# Reshaping an antibody interface on immunoglobulin superfamily member 5

The antibody Fv in this example covered a face of the Ig-like V-type domain of human immunoglobulin superfamily member 5. Its strands presented a hydrophobic patch of methionine and valine, bordered by polar loops, a short helix and several charged side chains.

Target sequence: NEVIEGPQNARVLKGSQARFNCTVSQGWKLIMWALSDMVVLSVRPMEPIITNDRFTSQRYDQGGNFTSEMIIHNVEPSDSGNIRCSLQNSRLHGSAYLTVQ

Starting design: VH: QVQLVQSGAEVKKPGASVKVSCKASGYTFTDYSIHWVRQAPGQGLEWMGYIVRYTGIAKYAQNFQDRVTMTRDTSISTAYMELSRLRSDDTAVYYCARLEGSDTFDGFAYWGQGTTVTVSS VL: DIVMSQSPSSLSASVGDRVTITCKSSQSELYSEVISNTLAWYQQKPGKSPKLLIYWASTRASGVPDRFSGSGSGTDFTLTISSLQPEDFATYYCQQQINKVTFGQGTKLEIK

Predicted complex (target, then binder):
Amino acid sequence: NEVIEGPQNARVLKGSQARFNCTVSQGWKLIMWALSDMVVLSVRPMEPIITNDRFTSQRYDQGGNFTSEMIIHNVEPSDSGNIRCSLQNSRLHGSAYLTVQ
Amino acid sequence: QVQLVQSGAEVKKPGASVKVSCKASGYTFTDYSIHWVRQAPGQGLEWMGYIVRYTGIAKYAQNFQDRVTMTRDTSISTAYMELSRLRSDDTAVYYCARLEGSDTFDGFAYWGQGTTVTVSS
Amino acid sequence: DIVMSQSPSSLSASVGDRVTITCKSSQSELYSEVISNTLAWYQQKPGKSPKLLIYWASTRASGVPDRFSGSGSGTDFTLTISSLQPEDFATYYCQQQINKVTFGQGTKLEIK
Repeated sequence: NEVIEGPQNARVLKGSQARFNCTVSQGWKLIMWALSDMVVLSVRPMEPIITNDRFTSQRYDQGGNFTSEMIIHNVEPSDSGNIRCSLQNSRLHGSAYLTVQ
Repeated sequence: QVQLVQSGAEVKKPGASVKVSCKASGYTFTDYSIHWVRQAPGQGLEWMGYIVRYTGIAKYAQNFQDRVTMTRDTSISTAYMELSRLRSDDTAVYYCARLEGSDTFDGFAYWGQGTTVTVSS
Repeated sequence: DIVMSQSPSSLSASVGDRVTITCKSSQSELYSEVISNTLAWYQQKPGKSPKLLIYWASTRASGVPDRFSGSGSGTDFTLTISSLQPEDFATYYCQQQINKVTFGQGTKLEIK
């Protein structure tokens, strides 16, 4: 139940998509995706919990490891900031930076 | 030794603007977002928005979006909140606050001392 | 709009009493784990800034006495003070942080 590989920095154009991956080990119960330190998307093993039109997710299972992909649609310059994926009740996390130009 | 020290009390007339400052010390200023929270007399806490760490981009609570501007000056480790077109119901104590960690939703551990803004005719 | 509903709005209690304050999120039960991972409690005395007591629903902040404890499940959360001290008479607020910061309306704890 740890973040094995966090998201990577991204530079994207206004109006396009930004995509971020987070790979976690077995036994996880909740992945929280944060943009600028606010939770914008959460994922349970079976389904996403917090989703709106601009924040969606995809999932990839890999032999006991789980990869969550957060997709931010129609990005704006004000979306620029810190991206985090974190697990329930943990200060351990993966971090990246989104730059929208 | 984290400190947030705010500017002094203000008395304003309806229609005016007020700009409150929050000077940070004891940490790397751009590593943490600064949030603004107000409290009208006898009322609860009301979140107004925040300045995102690193970028300095402001994000506002919906009911303040057309009247509030949040900025910062990283050279003097100071955040600012300006509220325009003041009304009497904007009379409140205004606080700046910072999370314990930069990244973990672990609550506002550090608060400024508060700035009283009084809006009266 | 998401609300955090605290109860009671006020209560009177004596030094030594056990006190429980509740906070309910208007979010769906589907969000119960996210609520708990962003749920904090604050103490505020007149004329002073709020003081963080609990975060992640049940984790005590540094320097907070162990008579303060937090718990909860689903959308319902509680702050318990196991044996009131004179310095505990204050107003208490809950807070969640999902997309935005939302505070409860407060619970005023007064000396009986």

All structures and binding effects described here came from computation, not measurement. Numbering is sequential along each chain rather than by an antibody scheme. Binder residues are marked heavy or light, and all others belong to the target. Each round was compared with the reference, the best design up to that point.

## Round 1

Four mutations were combined: S to K at heavy position 102, D to T at heavy 103, V to W at light 34 and I to F at light 98. Heavy D103 had rested against target R84 and hydrogen-bonded to H93, while light V34 lay against target L30 and I49. The other two made only glancing contacts.

Versus the starting design, the variant was predicted to be a much weaker binder, and it was dropped. No reliable bound structure emerged, so contacts could not explain the result.

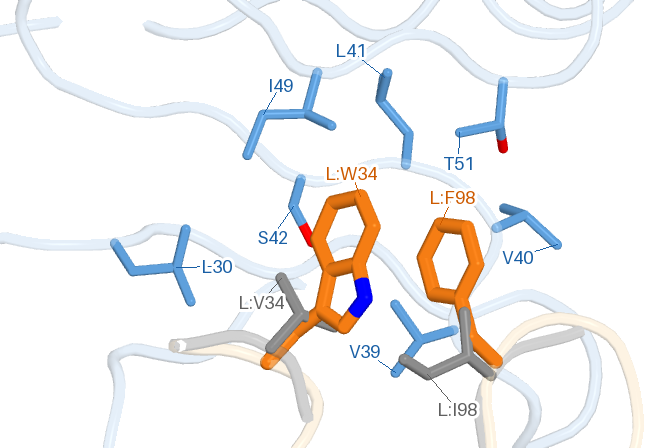
Light V to W at 34 and I to F at 98 near target L30, V39 and I49, with old side chains gray, new ones orange and target residues blue. Throughout, dashed lines are the polar contacts of just the one model drawn; the discussion ignores those that don't recur across predictions.

## Round 2

The light chain received V to Y at position 34, Y to K at 55, Q to Y at 97 and V to L at 101. The old residues had, respectively, touched target L30 and I49, hydrogen-bonded to R91, hydrogen-bonded to the D37 backbone, and grazed M38.

Taken as a whole, the variant was expected to bind less tightly than the reference and was discarded. Light Y34, Y97 and L101 all met the hydrophobic patch, but those hydrogen bonds vanished, and light K55 put a positive charge beside target R91. The polar costs may have outweighed the new packing.

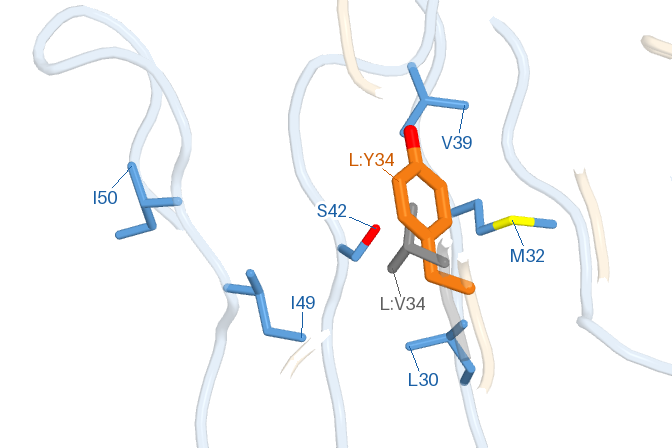
Light V to Y at 34, with target L30, M32, V39 and I49.

## Round 3

The sole mutation was K to S at light position 100, in CDR-L3, where the lysine had only brushed target M38.

It was predicted to be affinity-enhancing and entered the reference. Serine was equally peripheral, and some contacts with target R44, R84 and R91 disappeared elsewhere, so the contacts offered no explanation for the gain.

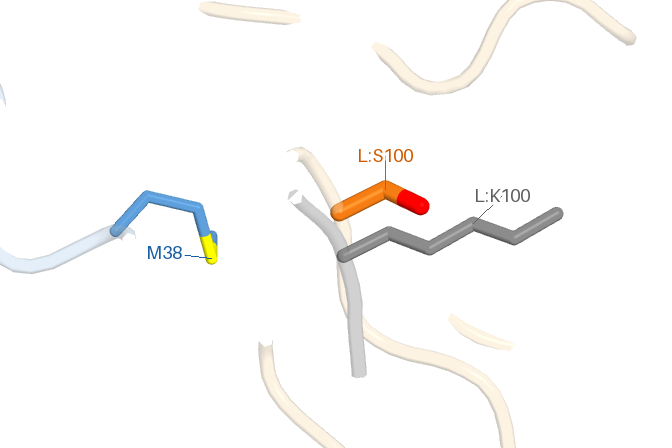
Light K to S at 100 beside target M38.

## Round 4

In CDR-H3, S to A at heavy position 102 removed a hydroxyl from a residue that scarcely reached target D37.

Versus the reference, the variant was modelled as an equally good binder and was not kept. Alanine made the same faint contact, suggesting that the hydroxyl contributed little.

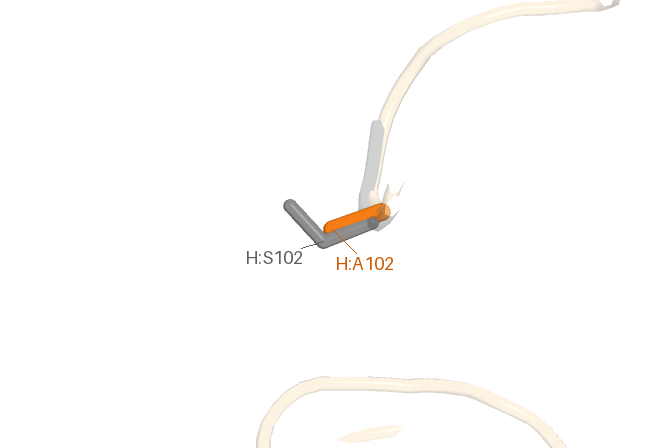
Heavy S to A at 102, with no target residue near enough to draw.

## Round 5

This round combined Y to F at heavy position 50, F to L at heavy 105, L to I at light 30 and V to G at light 101. Heavy Y50 had hydrogen-bonded to the target S36 backbone and leaned on M38, while heavy F105 covered target A34 and D37 through V39. Both light residues were marginal.

Together, the mutations were expected to loosen binding greatly, and the reference stood. Heavy F50 lost the hydrogen bond and the M38 contact, heavy L105 no longer reached A34, and heavy R53 lost its salt bridge to D37. Disruption around this target loop was a plausible cause, though no mutation was isolated.

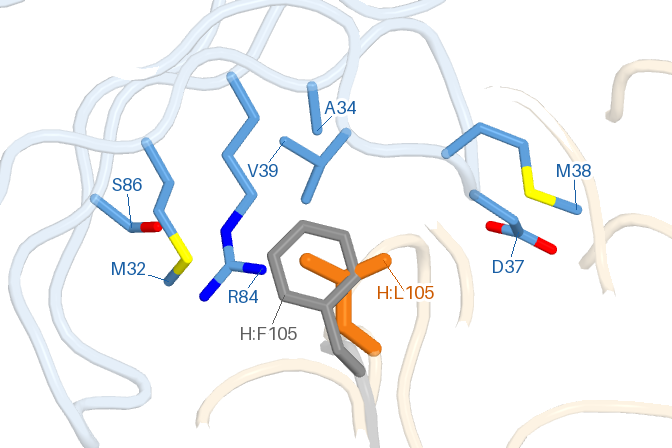
Heavy F to L at 105, with target A34, D37, M38 and V39.

## Round 6

Next came Y to Q at heavy position 50, replacing the CDR-H2 tyrosine that lay against target S36 and M38.

The mutation was computed to be affinity-lowering and was rejected. Glutamine preserved the hydrogen bond to the S36 backbone but lost the packing, which suggested that the ring mattered as well as the polar tip.

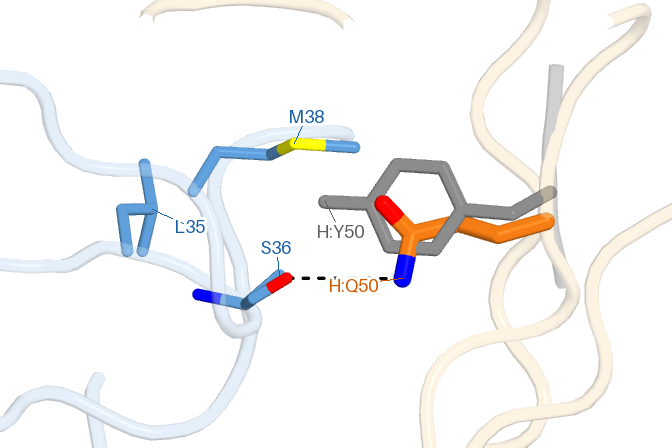
Heavy Y to Q at 50, with target L35, S36 and M38.

## Round 7

The heavy chain received R to K at position 53 and F to Y at 105. The arginine had formed a salt bridge with target D37, and the phenylalanine had covered A34 and D37 through V39.

Versus the reference, predicted binding was about equal, so neither was retained. Lysine kept the salt bridge and touched target N82. Tyrosine exchanged M38 for M32 and hydrogen-bonded to R84. Each conservative replacement apparently did much the same job as its predecessor.

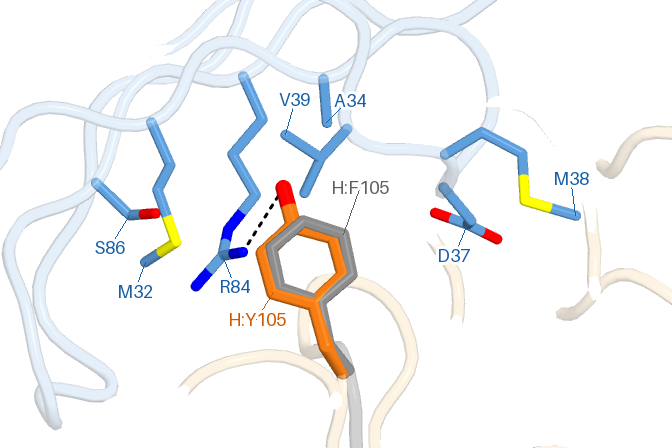
Heavy F to Y at 105, with target M32, A34, V39 and R84.

## Round 8

Two CDR-H3 mutations followed, D to K at heavy position 103 and F to I at heavy 105. The aspartate had hydrogen-bonded to target H93 and, through its backbone, to R84. The phenylalanine had sat on the hydrophobic patch.

Taken together, they were expected to leave binding about as tight, and the reference was unchanged. Lysine kept the backbone bond and rested on H93, while isoleucine touched only D37. Both positions seemed tolerant, although a new hydrogen bond from heavy T104 to target R91 may have compensated for losses.

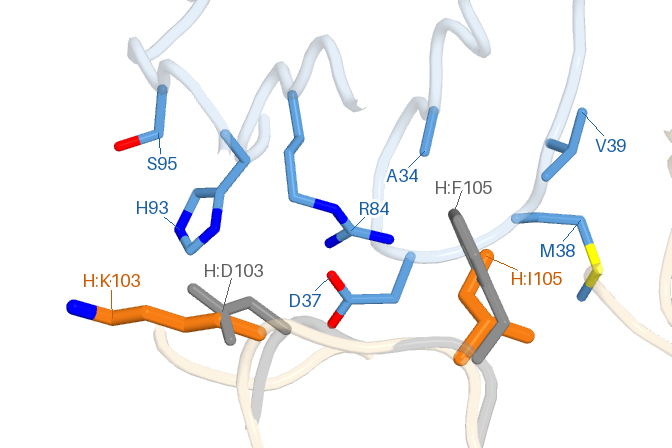
Heavy F to I at 105 and D to K at 103, with target D37, R84 and H93.

## Round 9

In CDR-L3, N to Q at light position 99 lengthened a side chain by one methylene. The asparagine had paired backbone to backbone with target V39 and hydrogen-bonded to the backbone and side chain of T51.

The variant was classed as lowering predicted affinity and was set aside. The V39 pairing survived, but the T51 bonds did not. Because hydrogen bonds depend on distance and angle, the longer amide probably overshot its partners.

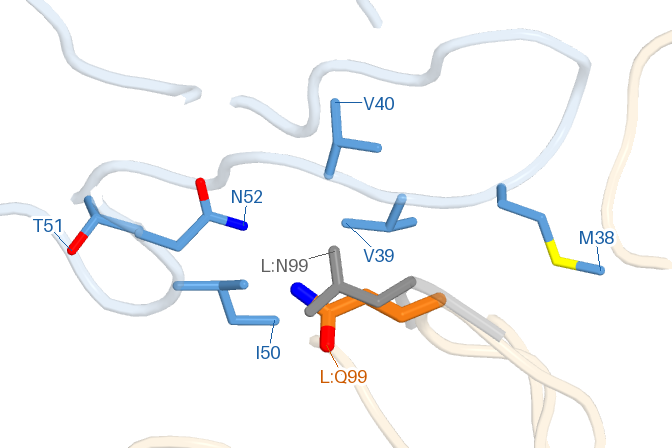
Light N to Q at 99, with target V39 and T51.

## Round 10

Here I to N at heavy position 57 accompanied N to H at light 99. The isoleucine had touched S78 in the target helix, and the asparagine had bonded to target V39 and T51.

Versus the reference, this was predicted to be the weaker binder, and it was dropped. Heavy N57 merely skimmed target P77 and S80. Light H99 added contact with V40 and still bonded to V39 and the T51 side chain, but not to the T51 backbone. Either loss could have contributed.

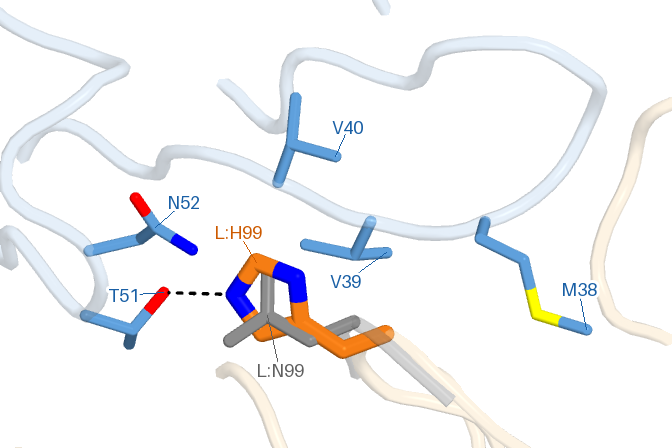
Light N to H at 99, with target V39, V40 and T51.

## Round 11

The mutations were D to E at heavy position 106 and N to S at light 37. The aspartate had formed a salt bridge with target R91. The asparagine had touched target M32 and Q88 and hydrogen-bonded to the N89 backbone.

As a pair, they were expected to tighten binding, and both joined the reference. Glutamate kept the salt bridge, while serine stayed against M32 and bonded to the N89 side chain. The backbone of light E33 also gained a bond to target Q88. A better fit along this loop seemed likely, though neither mutation could be credited alone.

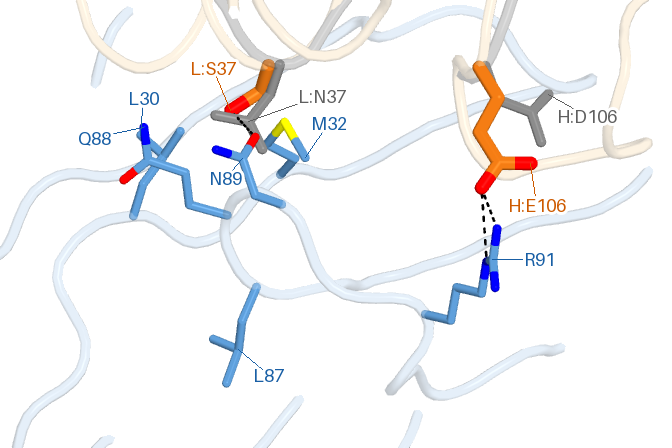
Light N to S at 37 and heavy D to E at 106, with target M32, Q88, N89 and R91.

## Round 12

A charge was introduced by G to D at heavy position 101, a CDR-H3 site with no persistent target contact.

The mutation was predicted to be affinity-preserving and was not adopted. Aspartate also found no lasting partner, which probably explained the lack of effect despite some shifts in nearby contacts.

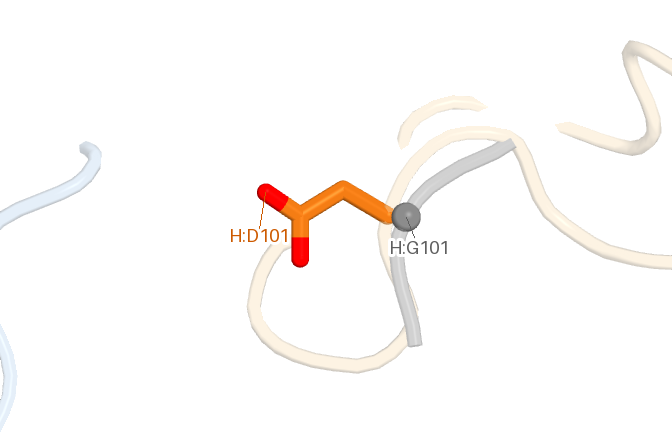
Heavy G to D at 101, with no target residue close enough to show.

## Round 13

The heavy mutations T to H at position 55, D to N at 103 and F to Y at 105 came with N to Y at light 99. In that order, the old residues had touched target Y97, formed a salt bridge with R84, covered M32, D37 and V39, and bonded to V39 and T51.

Versus the reference, the variant was modelled as the weaker binder and was discarded. Heavy H55, N103 and Y105 made hydrogen bonds to target S80, H93 and R84, respectively. However, the R84 salt bridge disappeared, and light Y99 lay against T51 without bonding to it. These losses may have exceeded the gains.

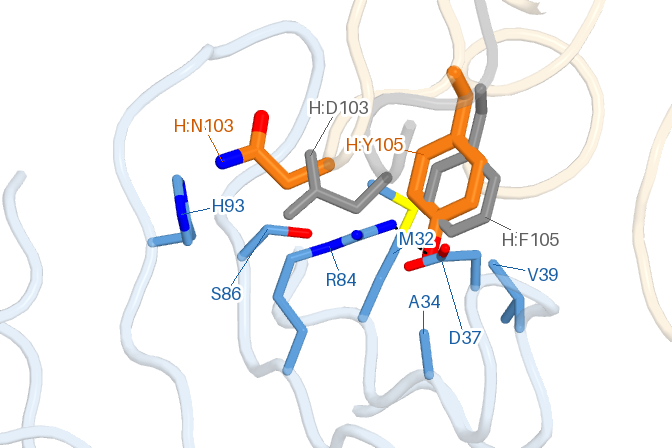
Heavy F to Y at 105 and D to N at 103, with target D37, V39, R84 and H93.

## Round 14

This variant carried Y to S at heavy position 50 and, in the light chain, W to T at 56, N to S at 99 and S to Y at 100. Heavy Y50 had engaged target S36 and M38, light W56 had covered N89 and S90, light N99 had bonded to V39 and T51, and light S100 had grazed M38.

Taken as a whole, it was expected to bind far less tightly and was rejected. Heavy S50 and light T56 made no stable target contact, light S99 lost T51, and light Y100 remained peripheral. Shrinking several contact residues at once probably left the interface poorly filled.

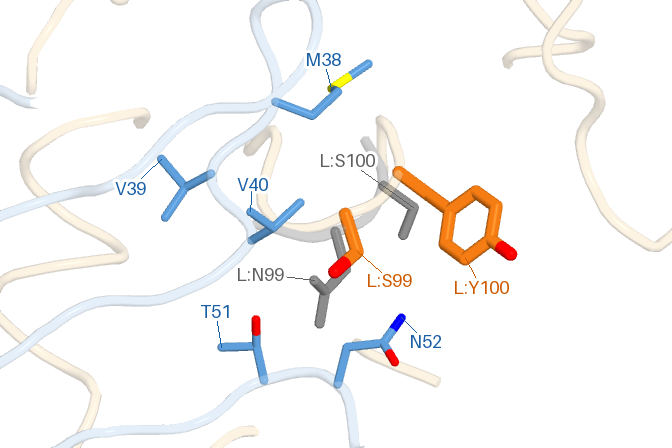
Light N to S at 99 and S to Y at 100, with target M38, V39 and T51.

## Round 15

The heavy chain received R to E at position 53 and T to P at 104, and the light chain V to L at 34 and N to L at 99. The old residues had, respectively, formed a salt bridge with target D37, touched R91, nestled against L30, M32 and S42, and bonded to V39 and T51.

The set was computed to be strongly affinity-lowering, and the reference stood. Heavy P104 and light L34 found other packing partners, but heavy E53 faced the like charge of target D37, and light L99 lost the hydrogen bonds to T51. Repulsion and missing bonds were the likely costs.

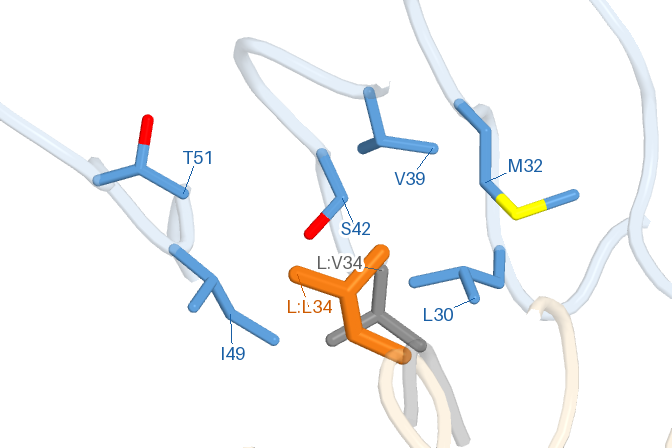
Light V to L at 34, with target L30, M32, V39 and S42.

## Round 16

Here E to Y at heavy position 106 was combined with the light mutations Y to F at 31, S to R at 37 and I to L at 98. Heavy E106 had paired with target R91, and light S37 had bonded to N89. Light Y31 had touched target I49 and T51, and light I98 had touched V39 and T51.

Versus the reference, the variant was predicted to be much the weaker binder and was dropped. Light F31 kept its packing and light R37 bonded to the backbones of target L87 and Q88, but light L98 lost T51 and heavy Y106 had no lasting contact. Loss of the R91 salt bridge was one plausible contributor.

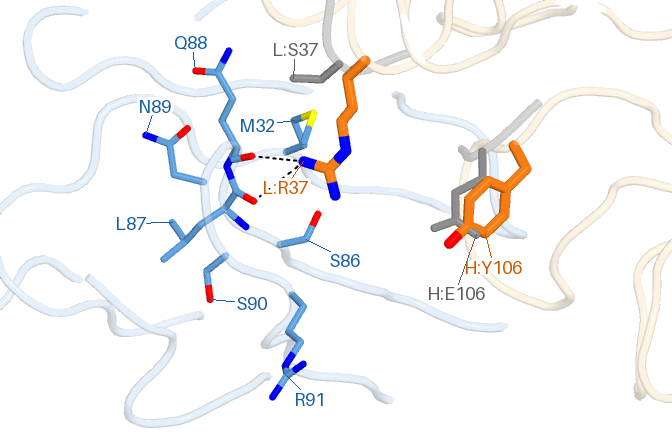
Light S to R at 37 and heavy E to Y at 106, with target L87, Q88, N89 and R91.

## Round 17

The heavy mutations T to N at position 55, E to N at 100 and G to D at 101 accompanied S to K at light 36. Heavy T55 had rested on target Y97, and light S36 had hydrogen-bonded to Q88. The other two had no persistent target contact.

Together, they were expected to tighten binding, and all entered the reference. Heavy N55 hydrogen-bonded to target Y97 and the S80 backbone, and heavy D101 formed a salt bridge with R91. Heavy N100 and light K36 had no steady partner, while light E33 and S37 gained bonds to target Q88. The new polar contacts may explain the gain. Heavy D101 had made no such bridge alone in round 12, so its role probably depended on the accompanying mutations.

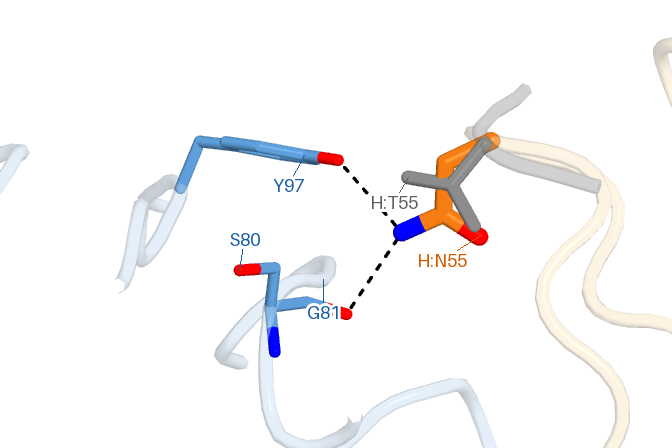
Heavy T to N at 55, with target S80, G81 and Y97.

## The resulting design

The best design combined the mutations of rounds 3, 11 and 17 and was predicted to bind far better than the start, with a confidently modelled interface.

Final design: VH: QVQLVQSGAEVKKPGASVKVSCKASGYTFTDYSIHWVRQAPGQGLEWMGYIVRYNGIAKYAQNFQDRVTMTRDTSISTAYMELSRLRSDDTAVYYCARLNDSDTFEGFAYWGQGTTVTVSS VL: DIVMSQSPSSLSASVGDRVTITCKSSQSELYSEVIKSTLAWYQQKPGKSPKLLIYWASTRASGVPDRFSGSGSGTDFTLTISSLQPEDFATYYCQQQINSVTFGQGTKLEIK

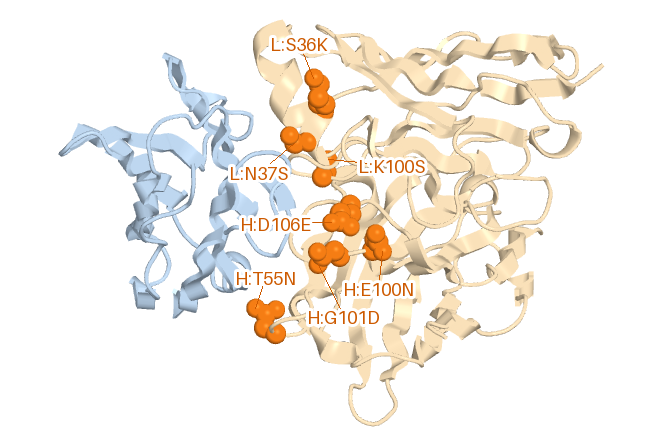
The whole final complex, with the target pale blue, the binder pale orange and side chains that differ from the start as orange spheres.

## What this target wants from a binder

The clearest preferences, each supported by a single mutation, were for tyrosine at heavy 50 and asparagine at light 99. The predictions favored a ring that covered target M38 while bonding to S36, and a short amide that reached both the backbone and side chain of target T51.

Combined mutations pointed to complementary charges: a basic residue at heavy 53 facing target D37, and acidic residues at heavy 106 and, in a suitable setting, heavy 101 facing R91. The favored designs also had small polar side chains at heavy 55, light 37 and light 100. Heavy 102, 103 and 105 tolerated some substitution.

The predictions disfavored variants that placed like charges against target D37 or R91, stripped the aromatic rings from heavy 50 and light 56, or traded well-placed hydrogen bonds for extra bulk.